Substitutions in a nanobody modelled against an IPExxxVDY family protein

The starting design was a 112-residue nanobody that sat against strands and neighboring loops of its target, an IPExxxVDY family protein from Bacteroidota, chiefly through CDR2. The target sequence may represent one domain of the protein. All structures and binding outcomes here came from computation, and none was measured.

Target sequence: MSNTIKMNLPESFDFTLIAIITSEPIYRLGWLLNQSLKIDLKEDRPLQIYHAKRKIVQEFDHFRQLGTHDQPEVNLIQNRSLNGHFTEEQKQVDFWLKFEPRKEGASTLVEKIKSIQNISLAFEANPGSLKSKDRFIFSLGEEV

Starting nanobody: EVQLVESGGGLVQAGGSLRLSCVASGITLSDDVGAWYRQPPGNERDWVATIFEDYTNYADSVKGRFTVSRDNAKNTLYLQMNSLEPEDTATYYCWDKDHKIWGQGTLVTVSS

The two are predicted to dock like this:
Amino acid sequence: MSNTIKMNLPESFDFTLIAIITSEPIYRLGWLLNQSLKIDLKEDRPLQIYHAKRKIVQEFDHFRQLGTHDQPEVNLIQNRSLNGHFTEEQKQVDFWLKFEPRKEGASTLVEKIKSIQNISLAFEANPGSLKSKDRFIFSLGEEV
Amino acid sequence: EVQLVESGGGLVQAGGSLRLSCVASGITLSDDVGAWYRQPPGNERDWVATIFEDYTNYADSVKGRFTVSRDNAKNTLYLQMNSLEPEDTATYYCWDKDHKIWGQGTLVTVSS
């Protein structure tokens, strides 16, 4: 068996992750992001995550731009649900914005988002530093 | 008891500087999203600045002139206000998002 030190973290997470703090509801935030970033987020089914330890399904409101050869996959995820947070280690975050594949110039993207009216804070997060990092890895046809 | 207490307001001439303090008791600010708001006379309370950990953001009208910071050892949130203008005249409030509490406010008056 070969040594699998693929530099386990170079799990270069092939997405950009941005935290957003705002009082806006998800449908208003989605619209604001579409205008500022020239993207096309649309409401999608809530993300369903099985919490094995608690034996419950958590549901998180979710807007999505479907990725194609000509545009990135974009997911806007509400961090709070009725029975927990998408990231319990970052409860203060209201929404996660994920771009796939990883976006060049994430700092410019963050500055654009910070300039949107009613967004109190935005910053790029390192997915590797989050205990909940695996929740951000979506499979085609699976949303859990 | 959970409490936020602002201080440092006062009368200052245009172009001057003030530093506001917000001391928290009963909660630990370092884990929370903190913010400053202001209410000009006869107007609504407007957002000024937000801090979480080392991340900050500012309203356009104060960007470059105001700096929000936090001293975790003193459990205190600060707002450094430079190049003050008469339009900055307001009662300034400290806000903790996570506990949803306001301070009592401190009045800043900027005279021309």

Numbering is sequential along each chain and follows no antibody scheme. In the binder's CDR2, T50 rested on target S120, F52 on target Q92 and F123, and Y55 on target L121 and F123. Binder N57 hydrogen-bonded to the backbone of target K114, I119 and S120, and lay against K114, S120 and L121. The backbone of binder T56 also bonded to target K114, while framework W47 leaned on target S120.

In CDR1, the backbone of binder D31 bonded to target Q92, and V33 touched target I21 and Q92. In CDR3, binder K97 lay against target I21 and formed a salt bridge with target D94. Each mutant was made from, and compared with, the best design so far, called the incumbent. Substituted positions always refer to the binder.

Mutant 1 combined T to L at position 50 with N to W at position 57, replacing the threonine on target S120 and the asparagine bonded to the target backbone. The calculation strongly disfavored it. The mutant could not be placed reliably, so no new contacts could be assigned. Tryptophan lacks the amide of asparagine and both replacements are bulkier, so lost hydrogen bonds or crowding may have been responsible.

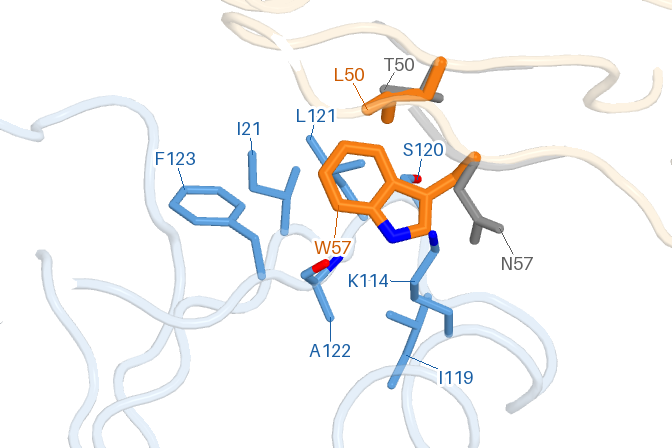
L50 and W57 overlaid on the incumbent's pose near target K114, S120 and L121, with old side chains gray, new ones orange and target residues blue. In every panel, a dashed line is a polar contact in that particular model; the discussion ignores those that don't recur across predictions.

Mutant 2 carried only T to D at position 50, again changing the residue on target S120. Binding was predicted to diminish sharply, and no dependable pose emerged. Aspartate probably brought a charge into a sheltered spot with no partner to offset the loss of surrounding water.

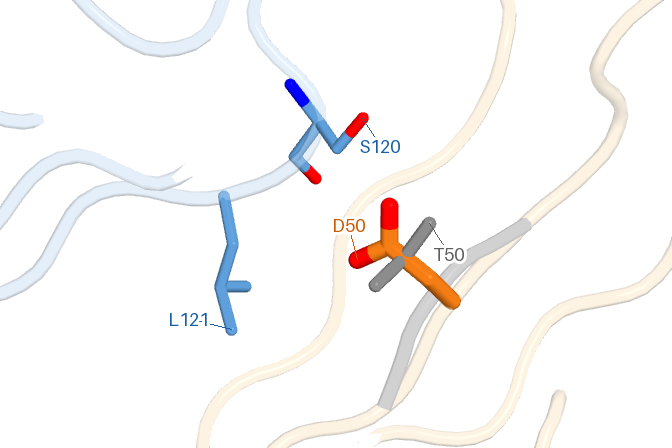
T to D at position 50, overlaid on the incumbent's pose beside target S120 and L121.

Mutant 3 had D to Q at position 31, T to I at position 50 and N to T at position 57. The old residues had met target Q92, S120 and the K114 to L121 stretch, respectively. It was heavily disfavored by the calculation, and its position on the target was uncertain. Threonine may be too short to reproduce the bonds of N57, although the three effects could not be separated.

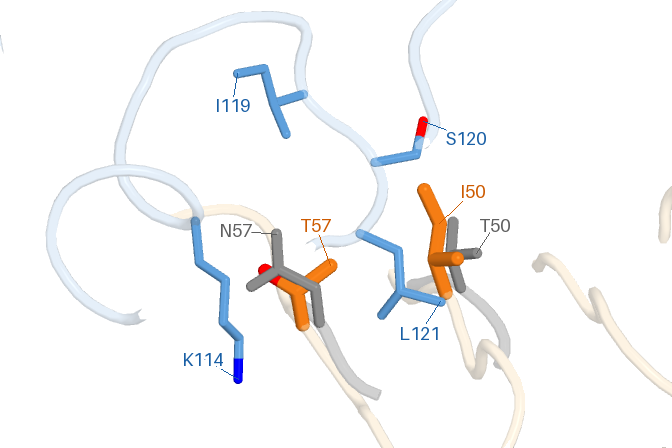
I50 and T57 overlaid on the incumbent's pose near target K114, I119, S120 and L121.

Mutant 4 introduced V to A at position 33, where valine had touched target I21 and Q92. A large loss of binding was predicted, with no trustworthy arrangement of the complex. Removing two methyl groups likely left a gap beside the nonpolar target I21.

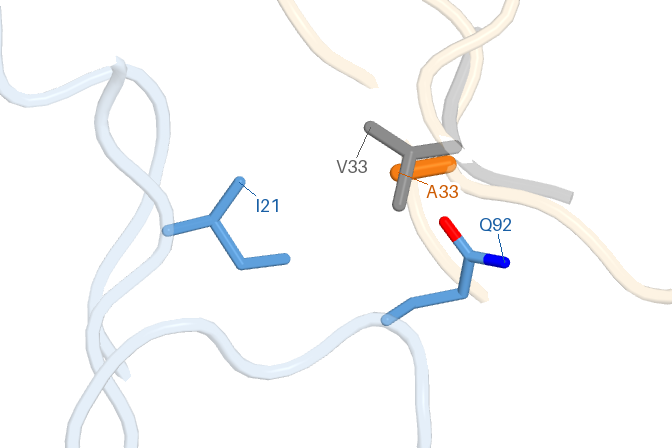
V to A at position 33, with target I21 and Q92.

Mutant 5 paired F to I at position 52 with Y to F at position 55. Both original rings had rested on target F123, with F52 also reaching Q92 and Y55 reaching L121. The calculation strongly disfavored the pair and left the binding mode unresolved. Isoleucine gave up a flat aromatic face and phenylalanine gave up a hydroxyl, and either loss could have mattered.

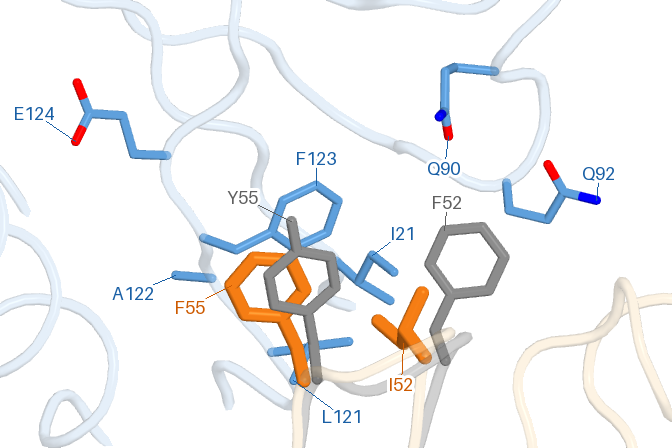
I52 and F55 overlaid on the incumbent's pose near target Q92, L121 and F123.

Mutant 6 brought together D to G at position 31, E to V at position 53 and N to R at position 57. D31 had bonded to target Q92, E53 had only grazed target Q90, and N57 had held the target backbone. Predicted binding fell steeply, and no pose was credible. Arginine may have been too long for the asparagine site, and glycine may have loosened CDR1.

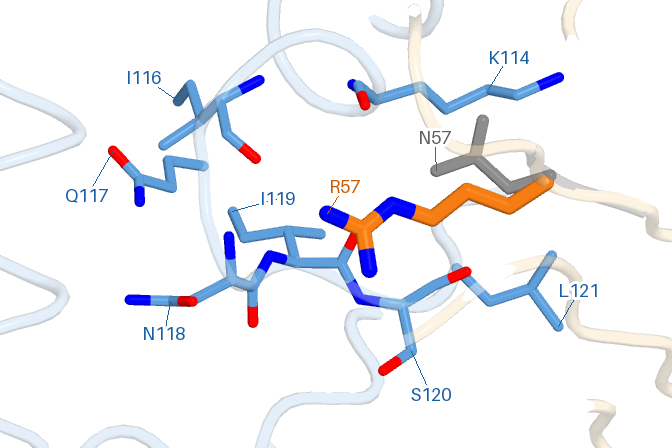
N to R at position 57, overlaid on the incumbent's pose near target K114, I119, S120 and L121.

Mutant 7 made the single substitution N to D at position 57, the residue bonded to the backbone of target K114, I119 and S120. It was predicted to diminish binding greatly, and the nanobody could not be positioned with confidence. Aspartate has nearly the same shape as asparagine, but it is charged and its side chain cannot donate hydrogen bonds. The site therefore appeared to need a neutral amide, able to donate to backbone carbonyls as well as accept from backbone NH groups.

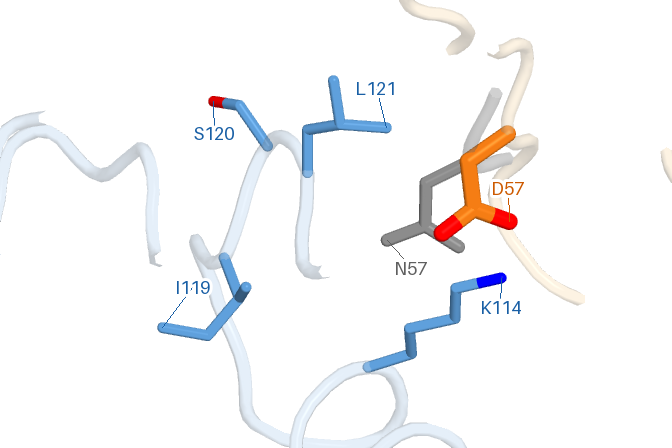
N to D at position 57, with target K114, I119, S120 and L121.

Mutant 8 contained T to V at position 50 and N to K at position 57, both at residues that had touched target S120. The calculation disfavored it by a wide margin and gave no reliable interface. Lysine cannot accept hydrogen bonds through its side chain and would bring a positive charge near target K114. The share due to valine remained unknown.

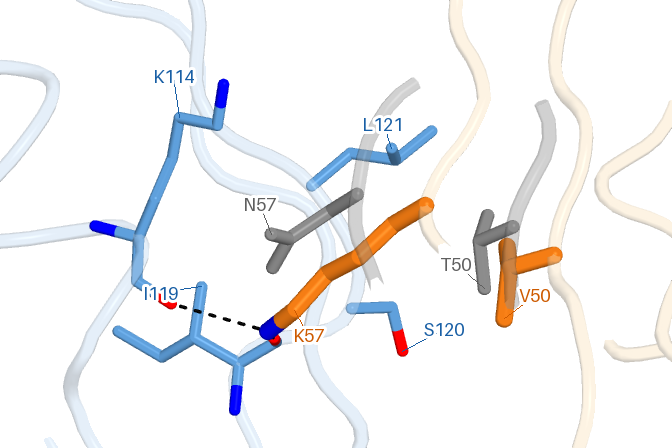
V50 and K57, with target K114, I119, S120 and L121.

Mutant 9 joined T to V at position 50 with F to W at position 52, changing the contact with target S120 and the ring on target Q92 and F123. Binding was predicted to diminish, and the pose was uncertain. Valine kept the shape of threonine without its hydroxyl, while tryptophan enlarged the ring, so either lost polarity or added bulk could have contributed.

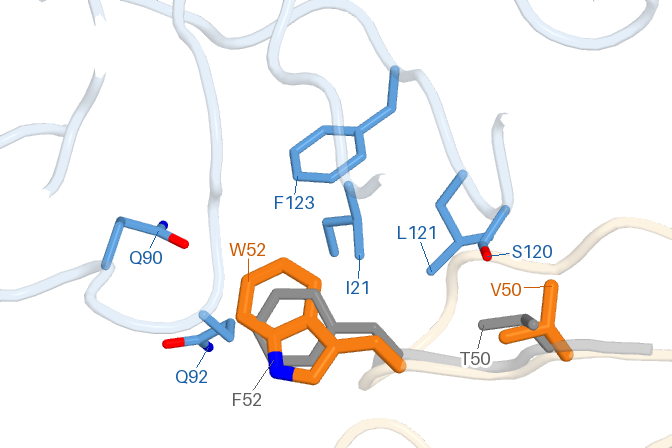
V50 and W52, with target I21, Q92, S120 and F123.

Mutant 10 isolated F to W at position 52, the ring lying against target Q92 and F123. It was strongly disfavored by the calculation, with no secure placement. The larger indole probably did not fit the space that phenylalanine filled. The loss had been milder with V50 present, but without a reliable pose for either mutant that difference went unexplained.

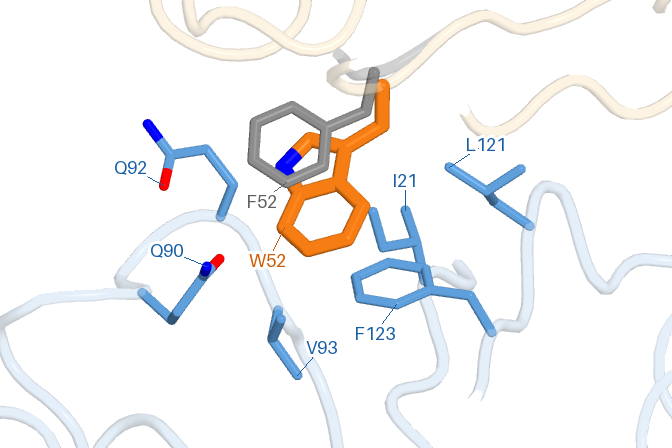
F to W at position 52, overlaid on the incumbent's pose near target I21, Q92 and F123.

Mutant 11 carried V to Q at position 33, replacing the contact with target I21 and Q92. Predicted binding dropped markedly, and the geometry of the complex stayed in doubt. Together with the alanine result, this suggested that the site suited a compact nonpolar side chain, alanine being too small and glutamine too long or too polar.

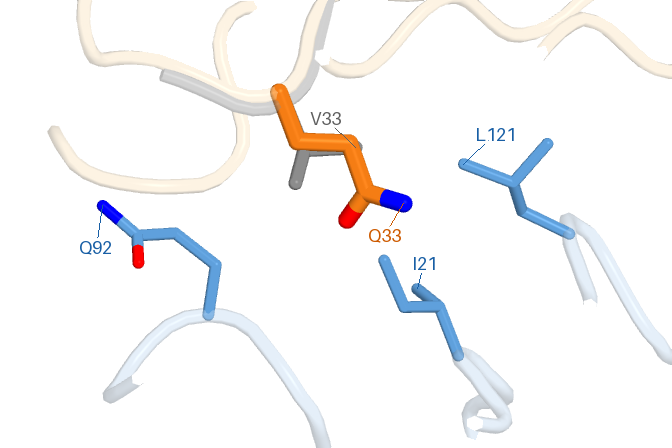
V to Q at position 33, overlaid on the incumbent's pose near target I21, Q92 and L121.

Mutant 12 combined Y to L at position 55 with N to I at position 57. Tyrosine had covered target L121 and F123, and asparagine had bonded to the adjacent target backbone. The calculation disfavored the mutant strongly and settled on no convincing pose. Isoleucine has no side-chain hydrogen bonds to offer, which may have sufficed to cause the loss, leaving the effect of leucine open.

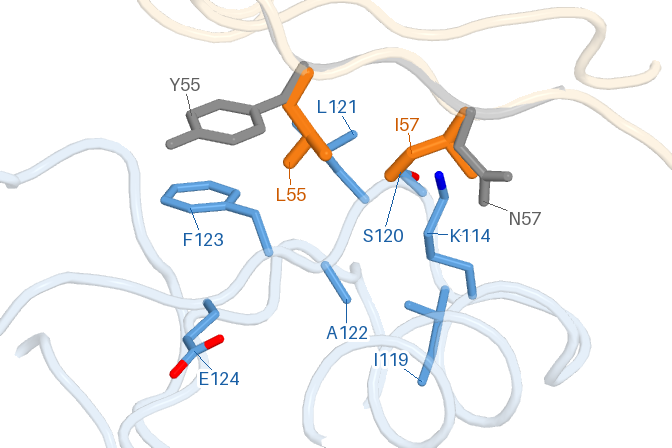
L55 and I57 overlaid on the incumbent's pose near target K114, S120, L121 and F123.

Mutant 13 had F to T at position 52, N to M at position 57 and D to E at position 98. F52 had touched target Q92 and F123, N57 had gripped the target backbone, and D98 had merely brushed target Q92. These substitutions were predicted to diminish binding substantially, and new contacts could not be established. Losing both the ring and the amide seemed a likelier cause than lengthening a peripheral acid.

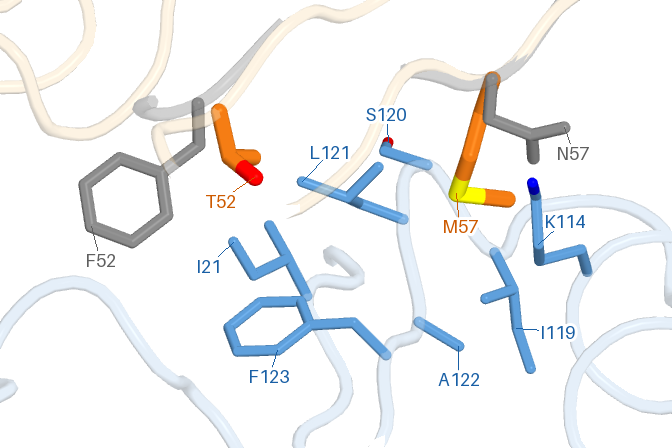
T52 and M57 overlaid on the incumbent's pose near target I21, K114, S120 and F123.

Mutant 14 introduced L to I at position 29, a CDR1 residue with no persistent target contact. The calculation strongly favored it, and it became the incumbent. I29 also stayed clear of the target, but binder T50 gained a contact with target L121, and binder K97 gained a hydrogen bond to the backbone of target Q92. The effect was presumably indirect, with isoleucine, which branches closer to the backbone, perhaps adjusting how CDR1 and its neighbors sat.

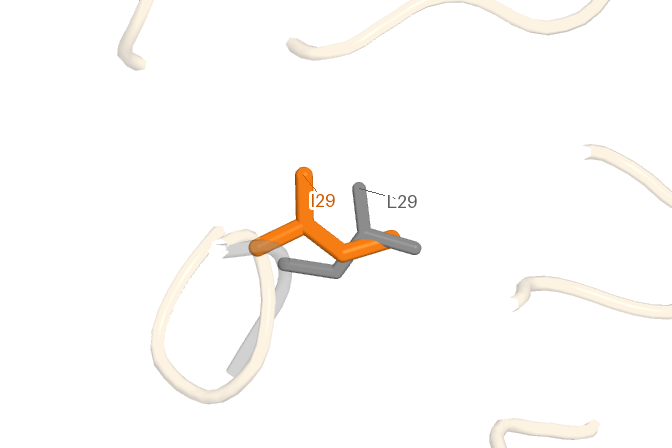
L to I at position 29, with no target residue near enough to be drawn.

Mutant 15 added D to E at position 54 and K to R at position 97. D54 had made no lasting contact, whereas K97 had touched target I21, bonded to the Q92 backbone and paired with D94. The pair was predicted to boost binding, and both substitutions were carried forward. R97 kept the hydrogen bond and salt bridge but left target I21, which binder F52 now reached, while E54 stayed off the target. The broad guanidinium group of arginine may have served both polar partners better, although a contribution from E54 could not be excluded.

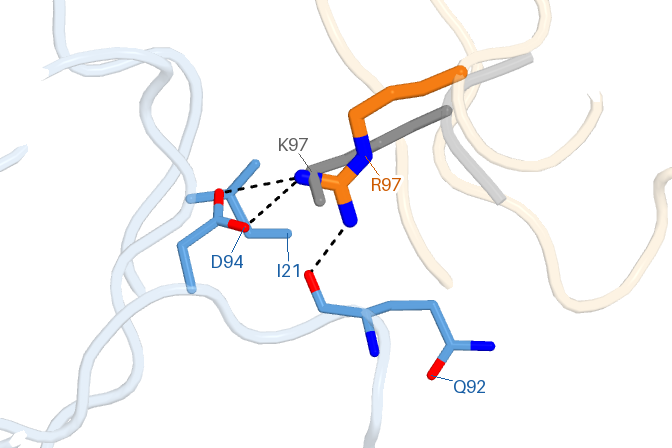
K to R at position 97, with target I21, Q92 and D94.

Mutant 16 added G to L at position 34, E to Q at position 53 and Y to H at position 55. G34 had lacked a regular target contact, E53 had skimmed target Q90, and Y55 had rested on target L121 and F123. The calculation favored this mutant, which became the incumbent with all three substitutions. L34 remained off the target, Q53 still only skimmed Q90, and H55 kept the partners of tyrosine, so the contacts did not explain the gain. A stiffer CDR1, one less negative charge or a smaller ring could each have helped.

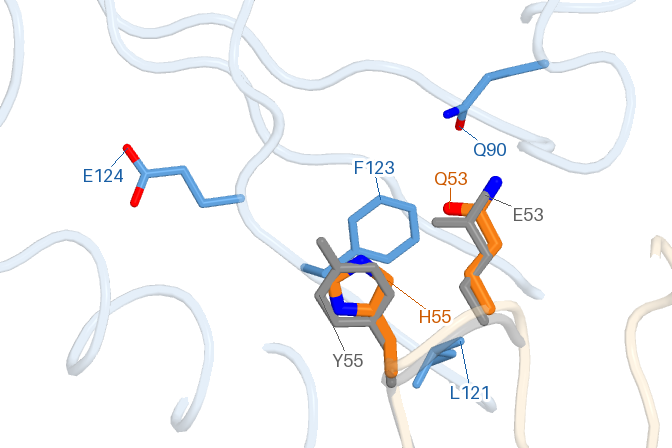
Q53 and H55, with target Q90, L121 and F123.

Mutant 17 made the substitution H to Q at position 55, where histidine lay against target L121 and F123. Binding was predicted to diminish, and the incumbent was retained. Q55 touched the same residues, and binder F52 even gained a contact with target L121. A flat, rigid ring probably suited this nonpolar surface better than a flexible amide did.

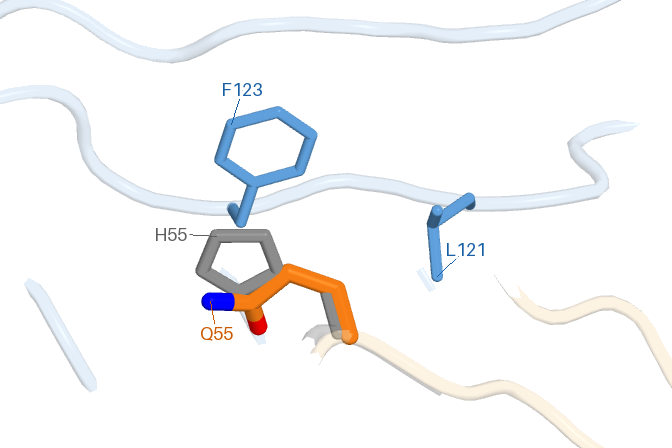
H to Q at position 55, with target L121 and F123.

The best design overall was mutant 16, which differed from the start by I29, L34, Q53, E54, H55 and R97. It had a confidently modelled interface and was predicted to bind far better than the starting design.

Final nanobody: EVQLVESGGGLVQAGGSLRLSCVASGITISDDVLAWYRQPPGNERDWVATIFQEHTNYADSVKGRFTVSRDNAKNTLYLQMNSLEPEDTATYYCWDRDHKIWGQGTLVTVSS

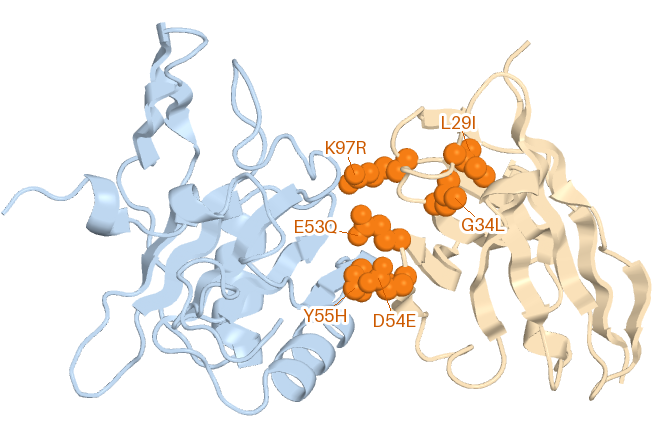
The final complex, with the target pale blue, the binder pale orange and side chains that differ from the start as orange spheres.

For this target, the predictions favored a binder that kept asparagine at position 57 against the backbone of target K114, I119 and S120, with a small neutral threonine at position 50 beside target S120. They favored phenylalanine at position 52 against target I21, Q92 and F123, valine at position 33 on target I21, and a ring such as histidine at position 55 over target L121 and F123. A positive side chain at position 97, arginine in the best design, linked target D94 and the Q92 backbone. Binder W47 and the backbone bonds from binder D31 and T56 completed the interface, though none was tested alone.

The predictions argued against aspartate at position 50 or 57, tryptophan at position 52, alanine or glutamine at position 33, and glutamine in place of histidine at position 55. Every mutant that altered position 33, 50, 52 or 57 was disfavored, although many carried several substitutions. The calculation instead favored preserving that core while tuning its surroundings, most clearly with isoleucine at position 29.